Mutating a minibinder against an FCP1 homology domain-containing protein

The target is an FCP1 homology domain-containing protein from a viral metagenome.

Target sequence: MEIRVDIDGTLCDYMDWDDAGEPVLESVFPRADVIDRVNELFDEGETIVIWTARVEGERAATEQQLRSFGVHYDRLEMGKPVFDLMIDDRARHPKDWLCGTAYGRPW

Starting binder: SMKKRLRVELVLAFKDENGEVAEIVVLDVDIEVDVDASEEEIREVVAEVVREIVEEKKKEGLKLLYVGMRVQ

All structures and binding outcomes here come from computational predictions of the complex, not from measurements.

1. Mutations always refer to the binder and are made on the template, the best design so far. R43W+E55N changes the starting helix, where R43 rests against target F29 and E55 sits near the similarly charged target E22. The prediction: a worse binder. The complex cannot be modelled reliably, so there are no new contacts to explain the result or to separate the two mutations.

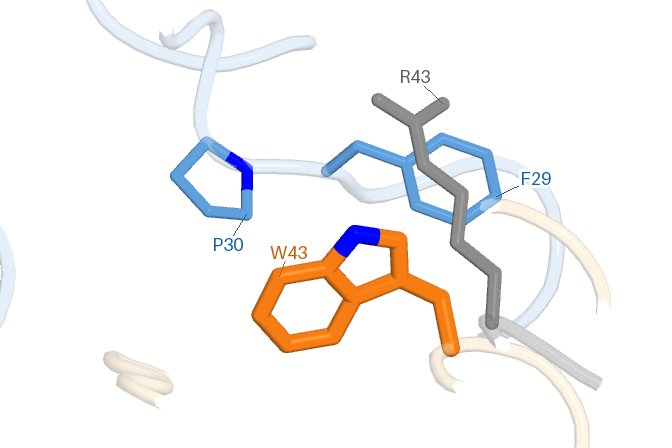
R43W beside target F29 and P30, with the old side chain in gray, the new one in orange and target residues in blue. Each close-up shows one of several predicted models, with close polar atoms joined by dashes; a bond that most other predictions lack is treated as absent in the text.

2. A47Y enlarges a small helix residue that touches target L25 and E26. Computationally, this design binds less favorably than the template. Its placement on the target is uncertain; tyrosine may be too bulky here, but no dependable structure confirms that.

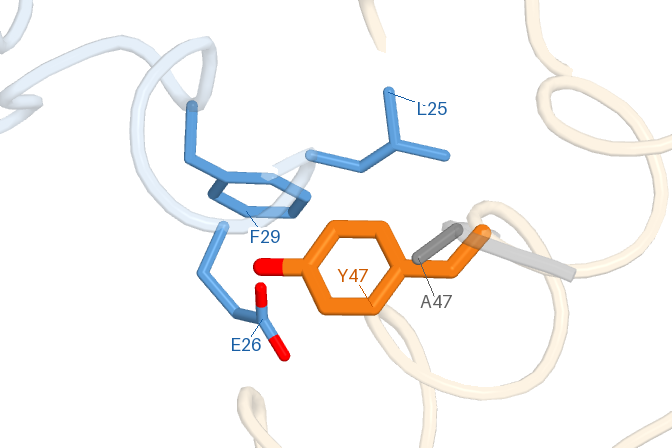
A47Y with target L25, E26 and F29.

3. R51W+R70Y replaces two arginines with aromatics. Helix residue R51 lies against target L25 and forms a salt bridge with E26, while R70, on strand 3, only grazes target R67, S68 and G70. If we introduce the pair, we see looser predicted binding. No trustworthy arrangement emerges. Tryptophan cannot keep the salt bridge, a plausible cost, though either mutation could be responsible.

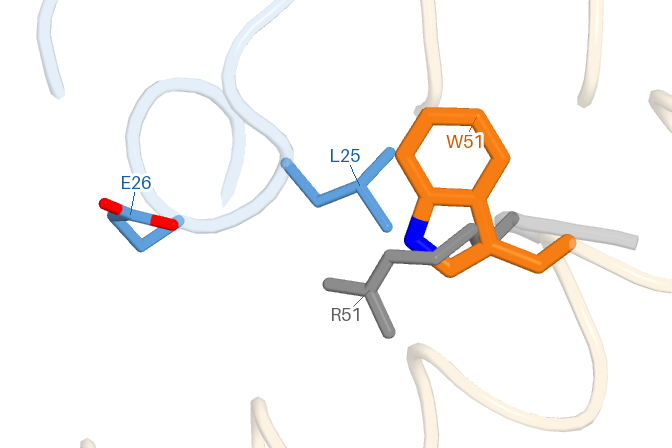
R51W next to target L25 and E26.

4. R43H+E55K returns to the helix residues that contact target F29 and approach target E22, respectively. Compared with the template, it is predicted to enhance affinity, and it becomes the new template. H43 still meets F29, while K55 has no consistent partner. Binder A47 trades target E26 for F29, binder V67 also reaches F29, and binder K63 picks up target W17. Removing the repulsion with E22 may help, but design 1 also removed that negative charge, so the particular replacements probably matter.

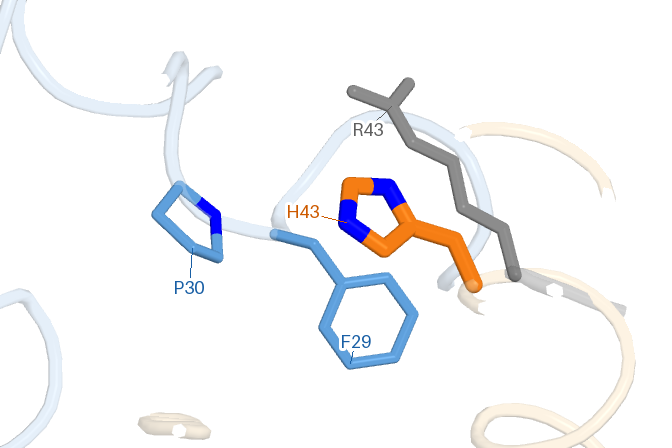
R43H with target F29 and P30.

5. L65I+R70Y alters strand 3, where L65 leans on target E58 and R70 brushes target S68. Against the target, the computed result is a regression from the template. The binder finds no well-defined position, leaving the cause open. R70Y also appeared in design 3, but neither design tests it alone.

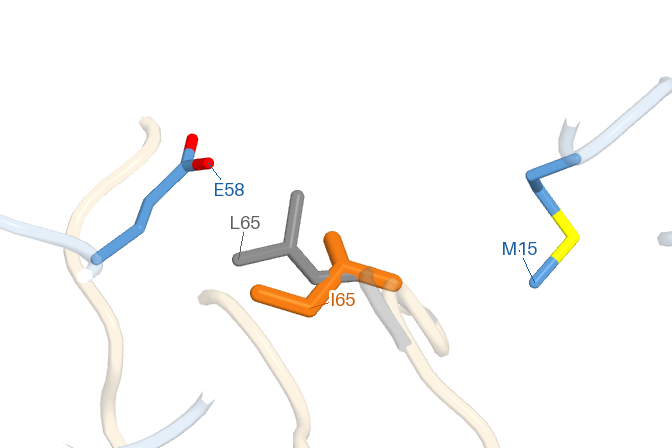
L65I near target M15 and E58.

6. Y66L replaces a strand 3 tyrosine that hydrogen-bonds to target R54 and E58 and packs against both, as well as A61 and Q65. The mutation greatly boosts predicted affinity and is carried into the template. L66 keeps only A61 and Q65; binder R70 now settles against target S68, and binder V67 leaves target F29. A compact aliphatic side chain probably fits this stretch of target helix better. Hydrogen bonds need not be a net gain, since polar groups must give up water to form them.

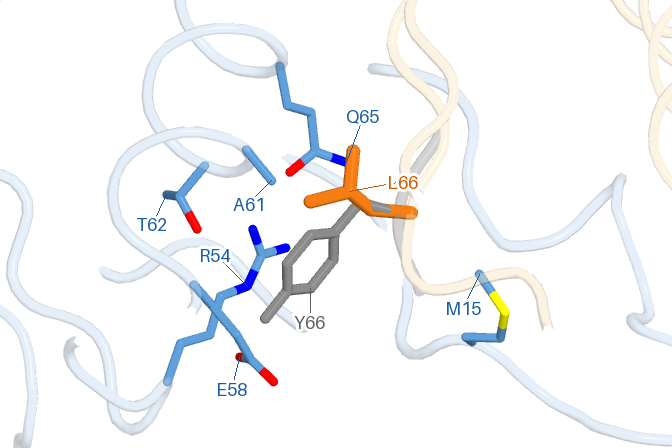
Y66L among target M15, R54, E58, A61, T62 and Q65.

7. K63Q+L64Y changes strand 3 neighbors that face target loop residues: K63 touches W17, and L64 touches M15 and P23. The prediction: a much worse binder. Q63 makes no lasting contact, Y64 keeps M15 but exchanges P23 for target L25, and binder M69 loses its backbone hydrogen bond to target S68. Lysine's long, positively charged side chain may suit the tryptophan ring, and the larger tyrosine may shift the strand, but the effects cannot be separated.

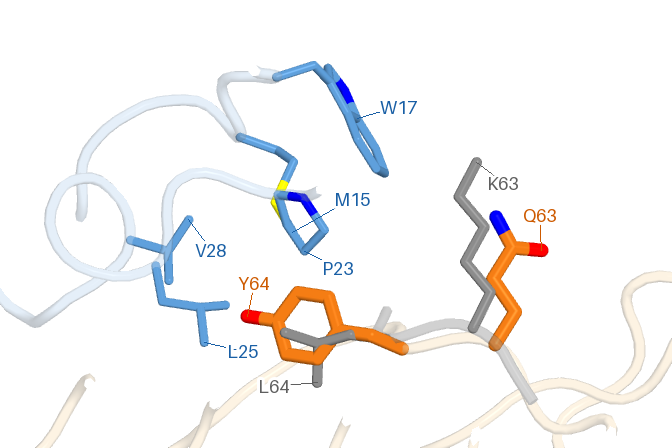
L64Y and K63Q with target M15, W17, P23, L25 and V28.

8. M69T+R70W sits farther along strand 3. M69 covers target F29 and P30 and makes a backbone hydrogen bond to target S68, which R70 also touches. In the calculations, this design binds far less favorably than the template. T69 retains only F29, and W70 stays on S68. Binder A47 loses target F29, and binder V67 loses target V28. Threonine is probably too short to fill methionine's place, although W70 may contribute too.

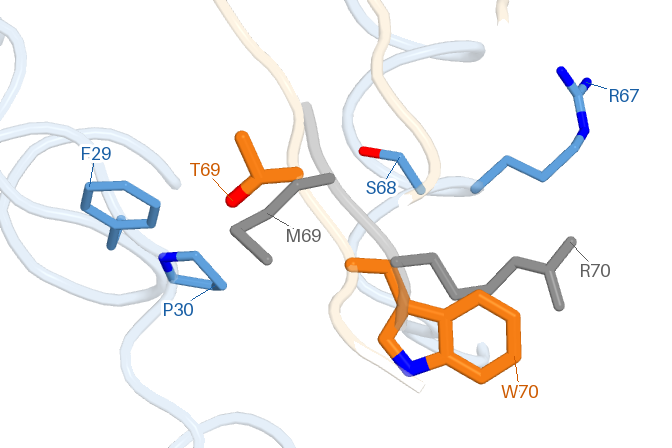
M69T and R70W with target F29, P30, R67 and S68.

9. A13F puts a ring on strand 1, where alanine scarcely reaches target A61. If we introduce it, we can expect much looser binding. F13 contacts target A61 and Q64, and binder K58 gains packing against target E22. However, binder V21 comes off target E58, and binder I24 comes off target A60 and A61. The ring seems to act as a wedge, making its own contacts at its neighbors' expense.

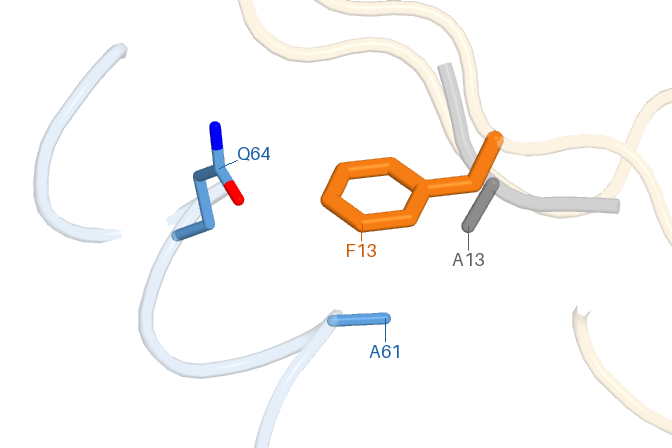
A13F facing target A61 and Q64.

10. V21N+K63M changes a loop valine resting on target E58 and the lysine lying against target W17. Relative to the template, it is predicted to reduce affinity sharply. N21 hydrogen-bonds to the backbone of target G57 instead of packing on E58, and M63 has no stable partner. The new bond apparently cannot repay the lost packing. Both replacements for K63 give up W17, suggesting that the charge matters, though neither is tested alone.

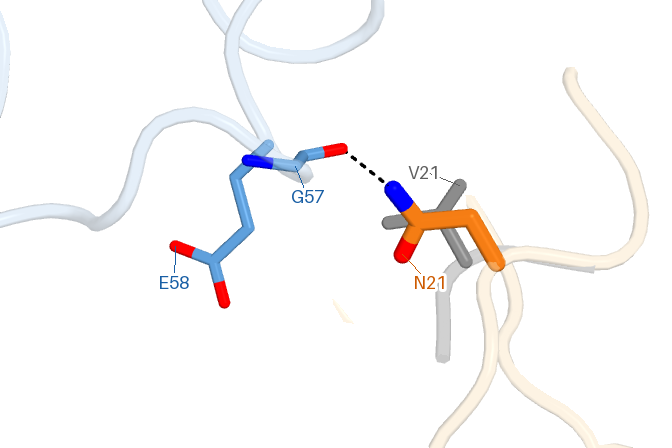
V21N beside target G57 and E58.

11. V11T+M69Q makes two hydrophobic residues polar. V11, on strand 1, touches target Q64, while M69 contacts target F29, P30 and S68. For this pair, the computed result is a step back from the template. T11 keeps Q64 and hydrogen-bonds to S68, and binder I24 and V26 also reach Q64. Q69 keeps F29 and P30 but loses the backbone hydrogen bond to S68. That loss, or placing an amide against nonpolar rings, may outweigh the gains.

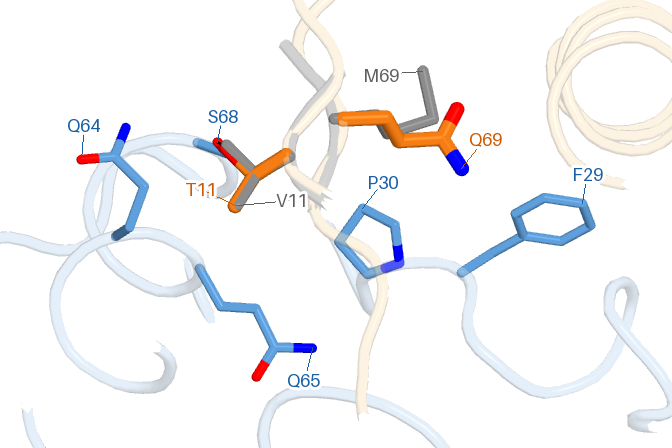
M69Q and V11T with target F29, P30, Q64, Q65 and S68.

12. I24H replaces a strand 2 isoleucine seated on target A60 and A61. The mutation severely compromises modelled affinity. H24 leaves both alanines and touches target Q64 instead. Their methyl groups offer a polar ring no hydrogen-bonding partner, so an aliphatic side chain is likely the better match. Design 9 lost this same packing.

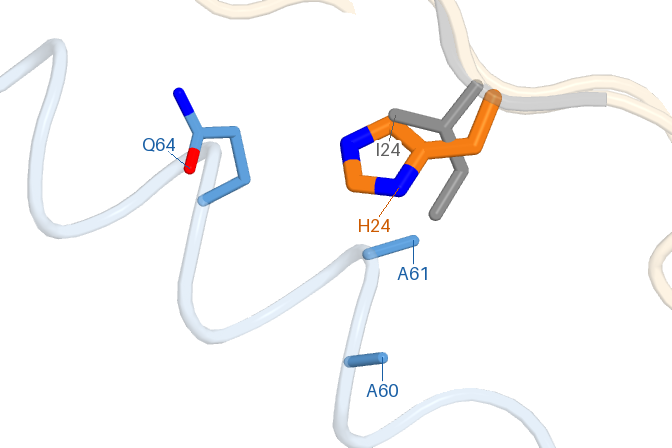
I24H with target A60, A61 and Q64.

13. E39D+R70W shortens a helix glutamate that only skims target A32 and replaces the arginine against target S68. The prediction: a worse binder. D39 has no persistent contact, and W70 touches S68 as arginine did. These small contact changes do not explain the drop.

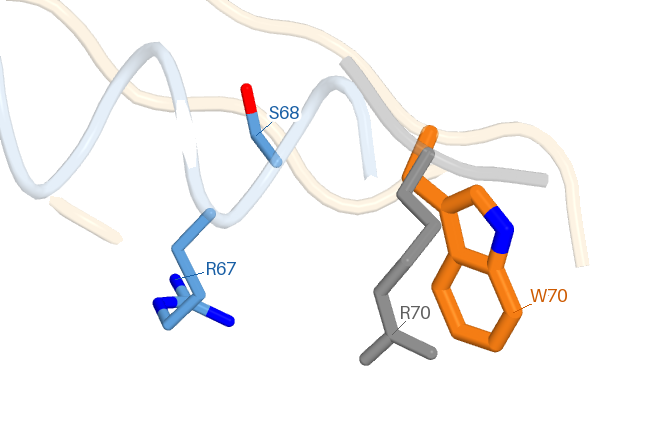
R70W next to target R67 and S68.

14. V25L+V46I enlarges two valines. V25, on strand 2, has no regular target contact, and V46, on the helix, meets target F29. Computationally, this design binds more favorably than the template and takes its place. Binder L25 remains out of contact, I46 stays on F29, and binder A47 loses F29. Isoleucine may fill the space beside the ring better, or leucine may adjust the binder's own packing; the credit belongs to the pair.

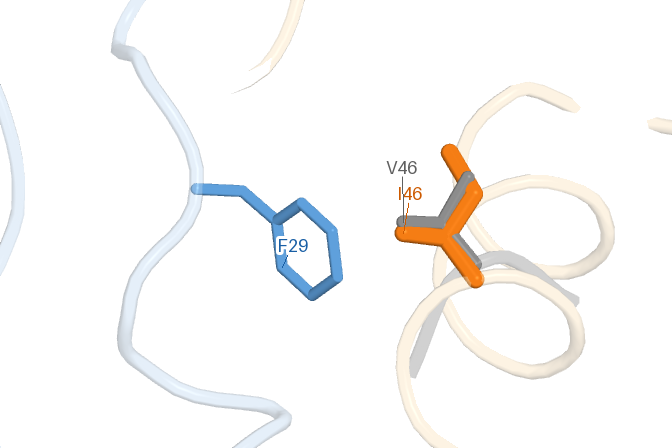
V46I against target F29.

15. A47Y is now tried on the updated template, where A47 touches only target L25. With it, we see looser predicted binding. Y47 contacts target L25 and E26, while binder M69 loses target P30. As suspected in design 2, a large residue here may keep the binder from seating closely.

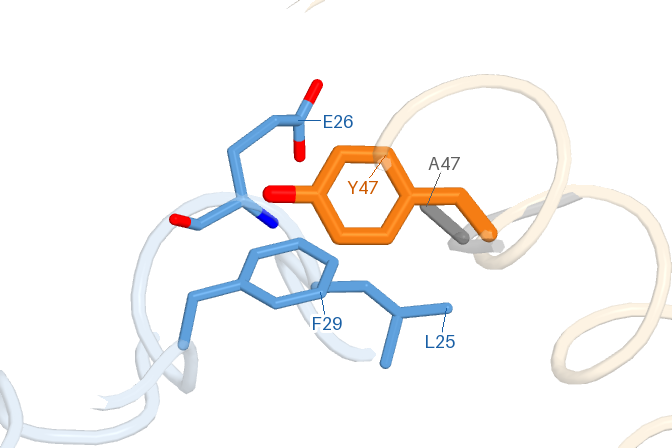
A47Y alongside target L25, E26 and F29.

16. A47Y+M69N changes both the alanine on target L25 and the methionine that engages target F29, P30 and S68. Compared with the template, it is predicted to reduce affinity. Y47 spreads over target L25, E26 and F29, but N69 is left with only a glancing contact to S68. The tyrosine's wider reach apparently does not replace methionine's packing and backbone hydrogen bond.

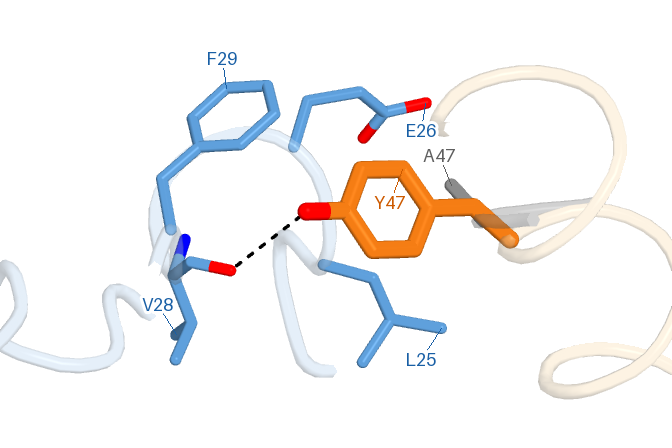
A47Y with target L25, E26, V28 and F29.

17. E9D+L66F shortens a strand 1 glutamate that forms a salt bridge with target R67 and enlarges the leucine on target A61 and Q65. The computed result is a large regression from the template. D9 loses the bridge, while F66 adds target R54 and T62. Binder K63 leaves target W17, and binder R70 is no longer near the similarly charged target R67. Aspartate is probably too short, and an aromatic at 66 may fit poorly, as design 6 suggested.

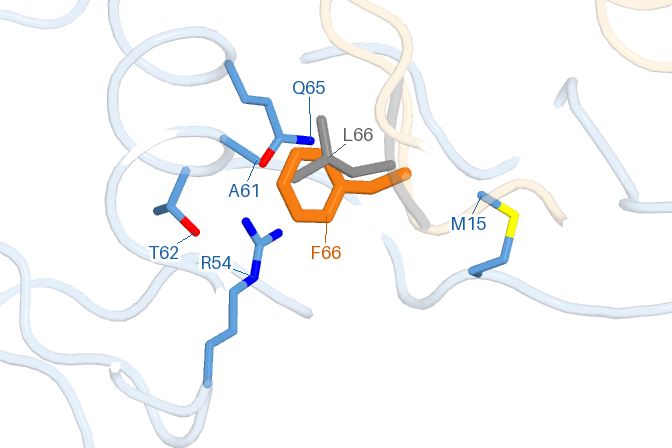
L66F among target M15, R54, A61, T62 and Q65.

18. E9H changes only the glutamate paired with target R67. The mutation compromises predicted affinity. H9 rests on target S68 and the salt bridge is gone. The potential repulsion between binder R70 and target R67 disappears too, but that seems insufficient compensation. Together with design 17, this suggests that position 9 needs both negative charge and reach.

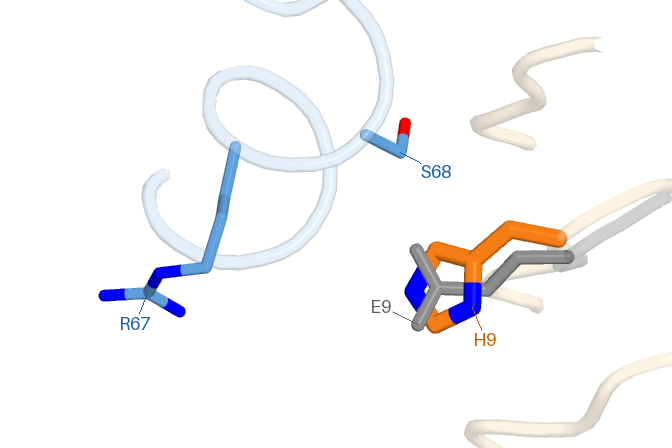
E9H near target R67 and S68.

19. E9H+A47Y replaces the glutamate bridging to target R67 and the alanine touching target L25. The prediction: a much worse binder. H9 again moves to target S68, while Y47 contacts target L25, E26 and F29 and hydrogen-bonds to the E26 backbone. Binder V26 gains target Q64, binder M69 loses target P30, and binder R70 no longer lies near target R67. Each mutation is unfavorable alone, and their costs appear to accumulate despite the added contacts.

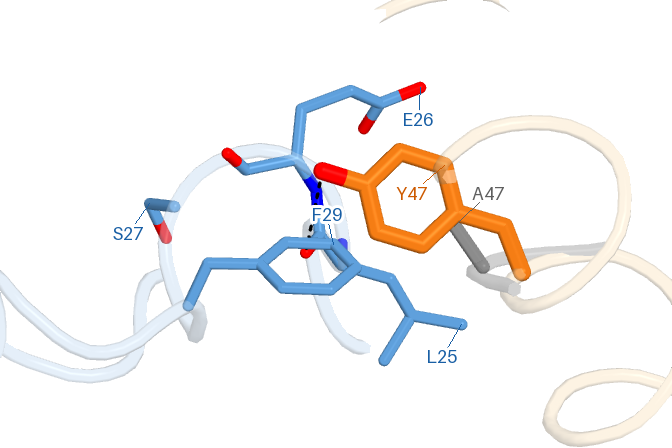
A47Y with target L25, E26, S27 and F29.

The best overall is design 14, which carries V25L+R43H+V46I+E55K+Y66L. It is predicted to bind far better than the starting binder, and its interface is modelled with confidence.

Final sequence: SMKKRLRVELVLAFKDENGEVAEILVLDVDIEVDVDASEEEIHEVIAEVVREIVKEKKKEGLKLLLVGMRVQ

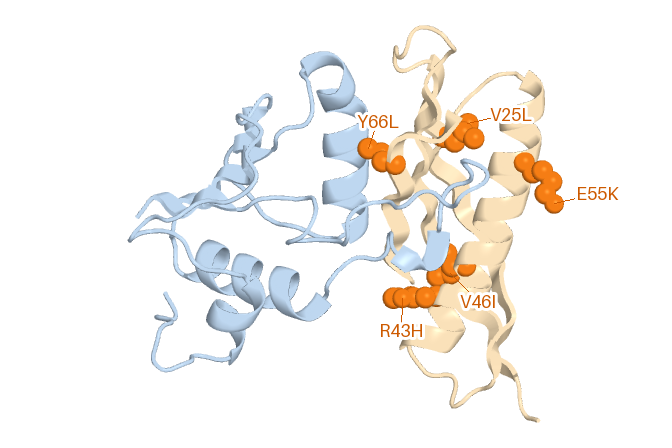
The final complex, with the target in pale blue, the binder in pale orange and side chains that differ from the start as orange spheres.

The predictions favor a binder that lays a largely aliphatic strand 3 along this target: L64 on target M15 and P23, L65 on E58, L66 on A61 and Q65, V67 on V28, and M69 on F29 and P30. Backbone hydrogen bonds from V67 and M69 to target Q65 and S68 accompany that packing. Leucine at 66 is the one gain traced to a single mutation. Nearby, compact hydrophobic residues appear preferred, most clearly I24 on target A60 and A61, with less direct support for V11 on target Q64 and V21 on target E58.

On the binder helix, the favored design places H43 and I46 against target F29, and A47 and V50 against target L25. H43 and I46 arrived with K55 and L25 on the binder, respectively, so their individual contributions are unknown. Among charged residues, the predictions support keeping E9 for target R67 and, more tentatively, K63 for target W17. The best design also has salt bridges from binder K15, R51 and K58 to target E58, E26 and E22, respectively.

The predictions disfavor aromatic bulk at binder positions 13, 47 and 66, and histidine at 9 or 24. Polar replacements at 69 and aromatics at 70 also fare poorly, though always alongside another mutation. On this target, a side chain that gains contacts often disturbs those of its neighbors, so the modelled advantage lies with close-fitting residues that leave the rest of the interface seated.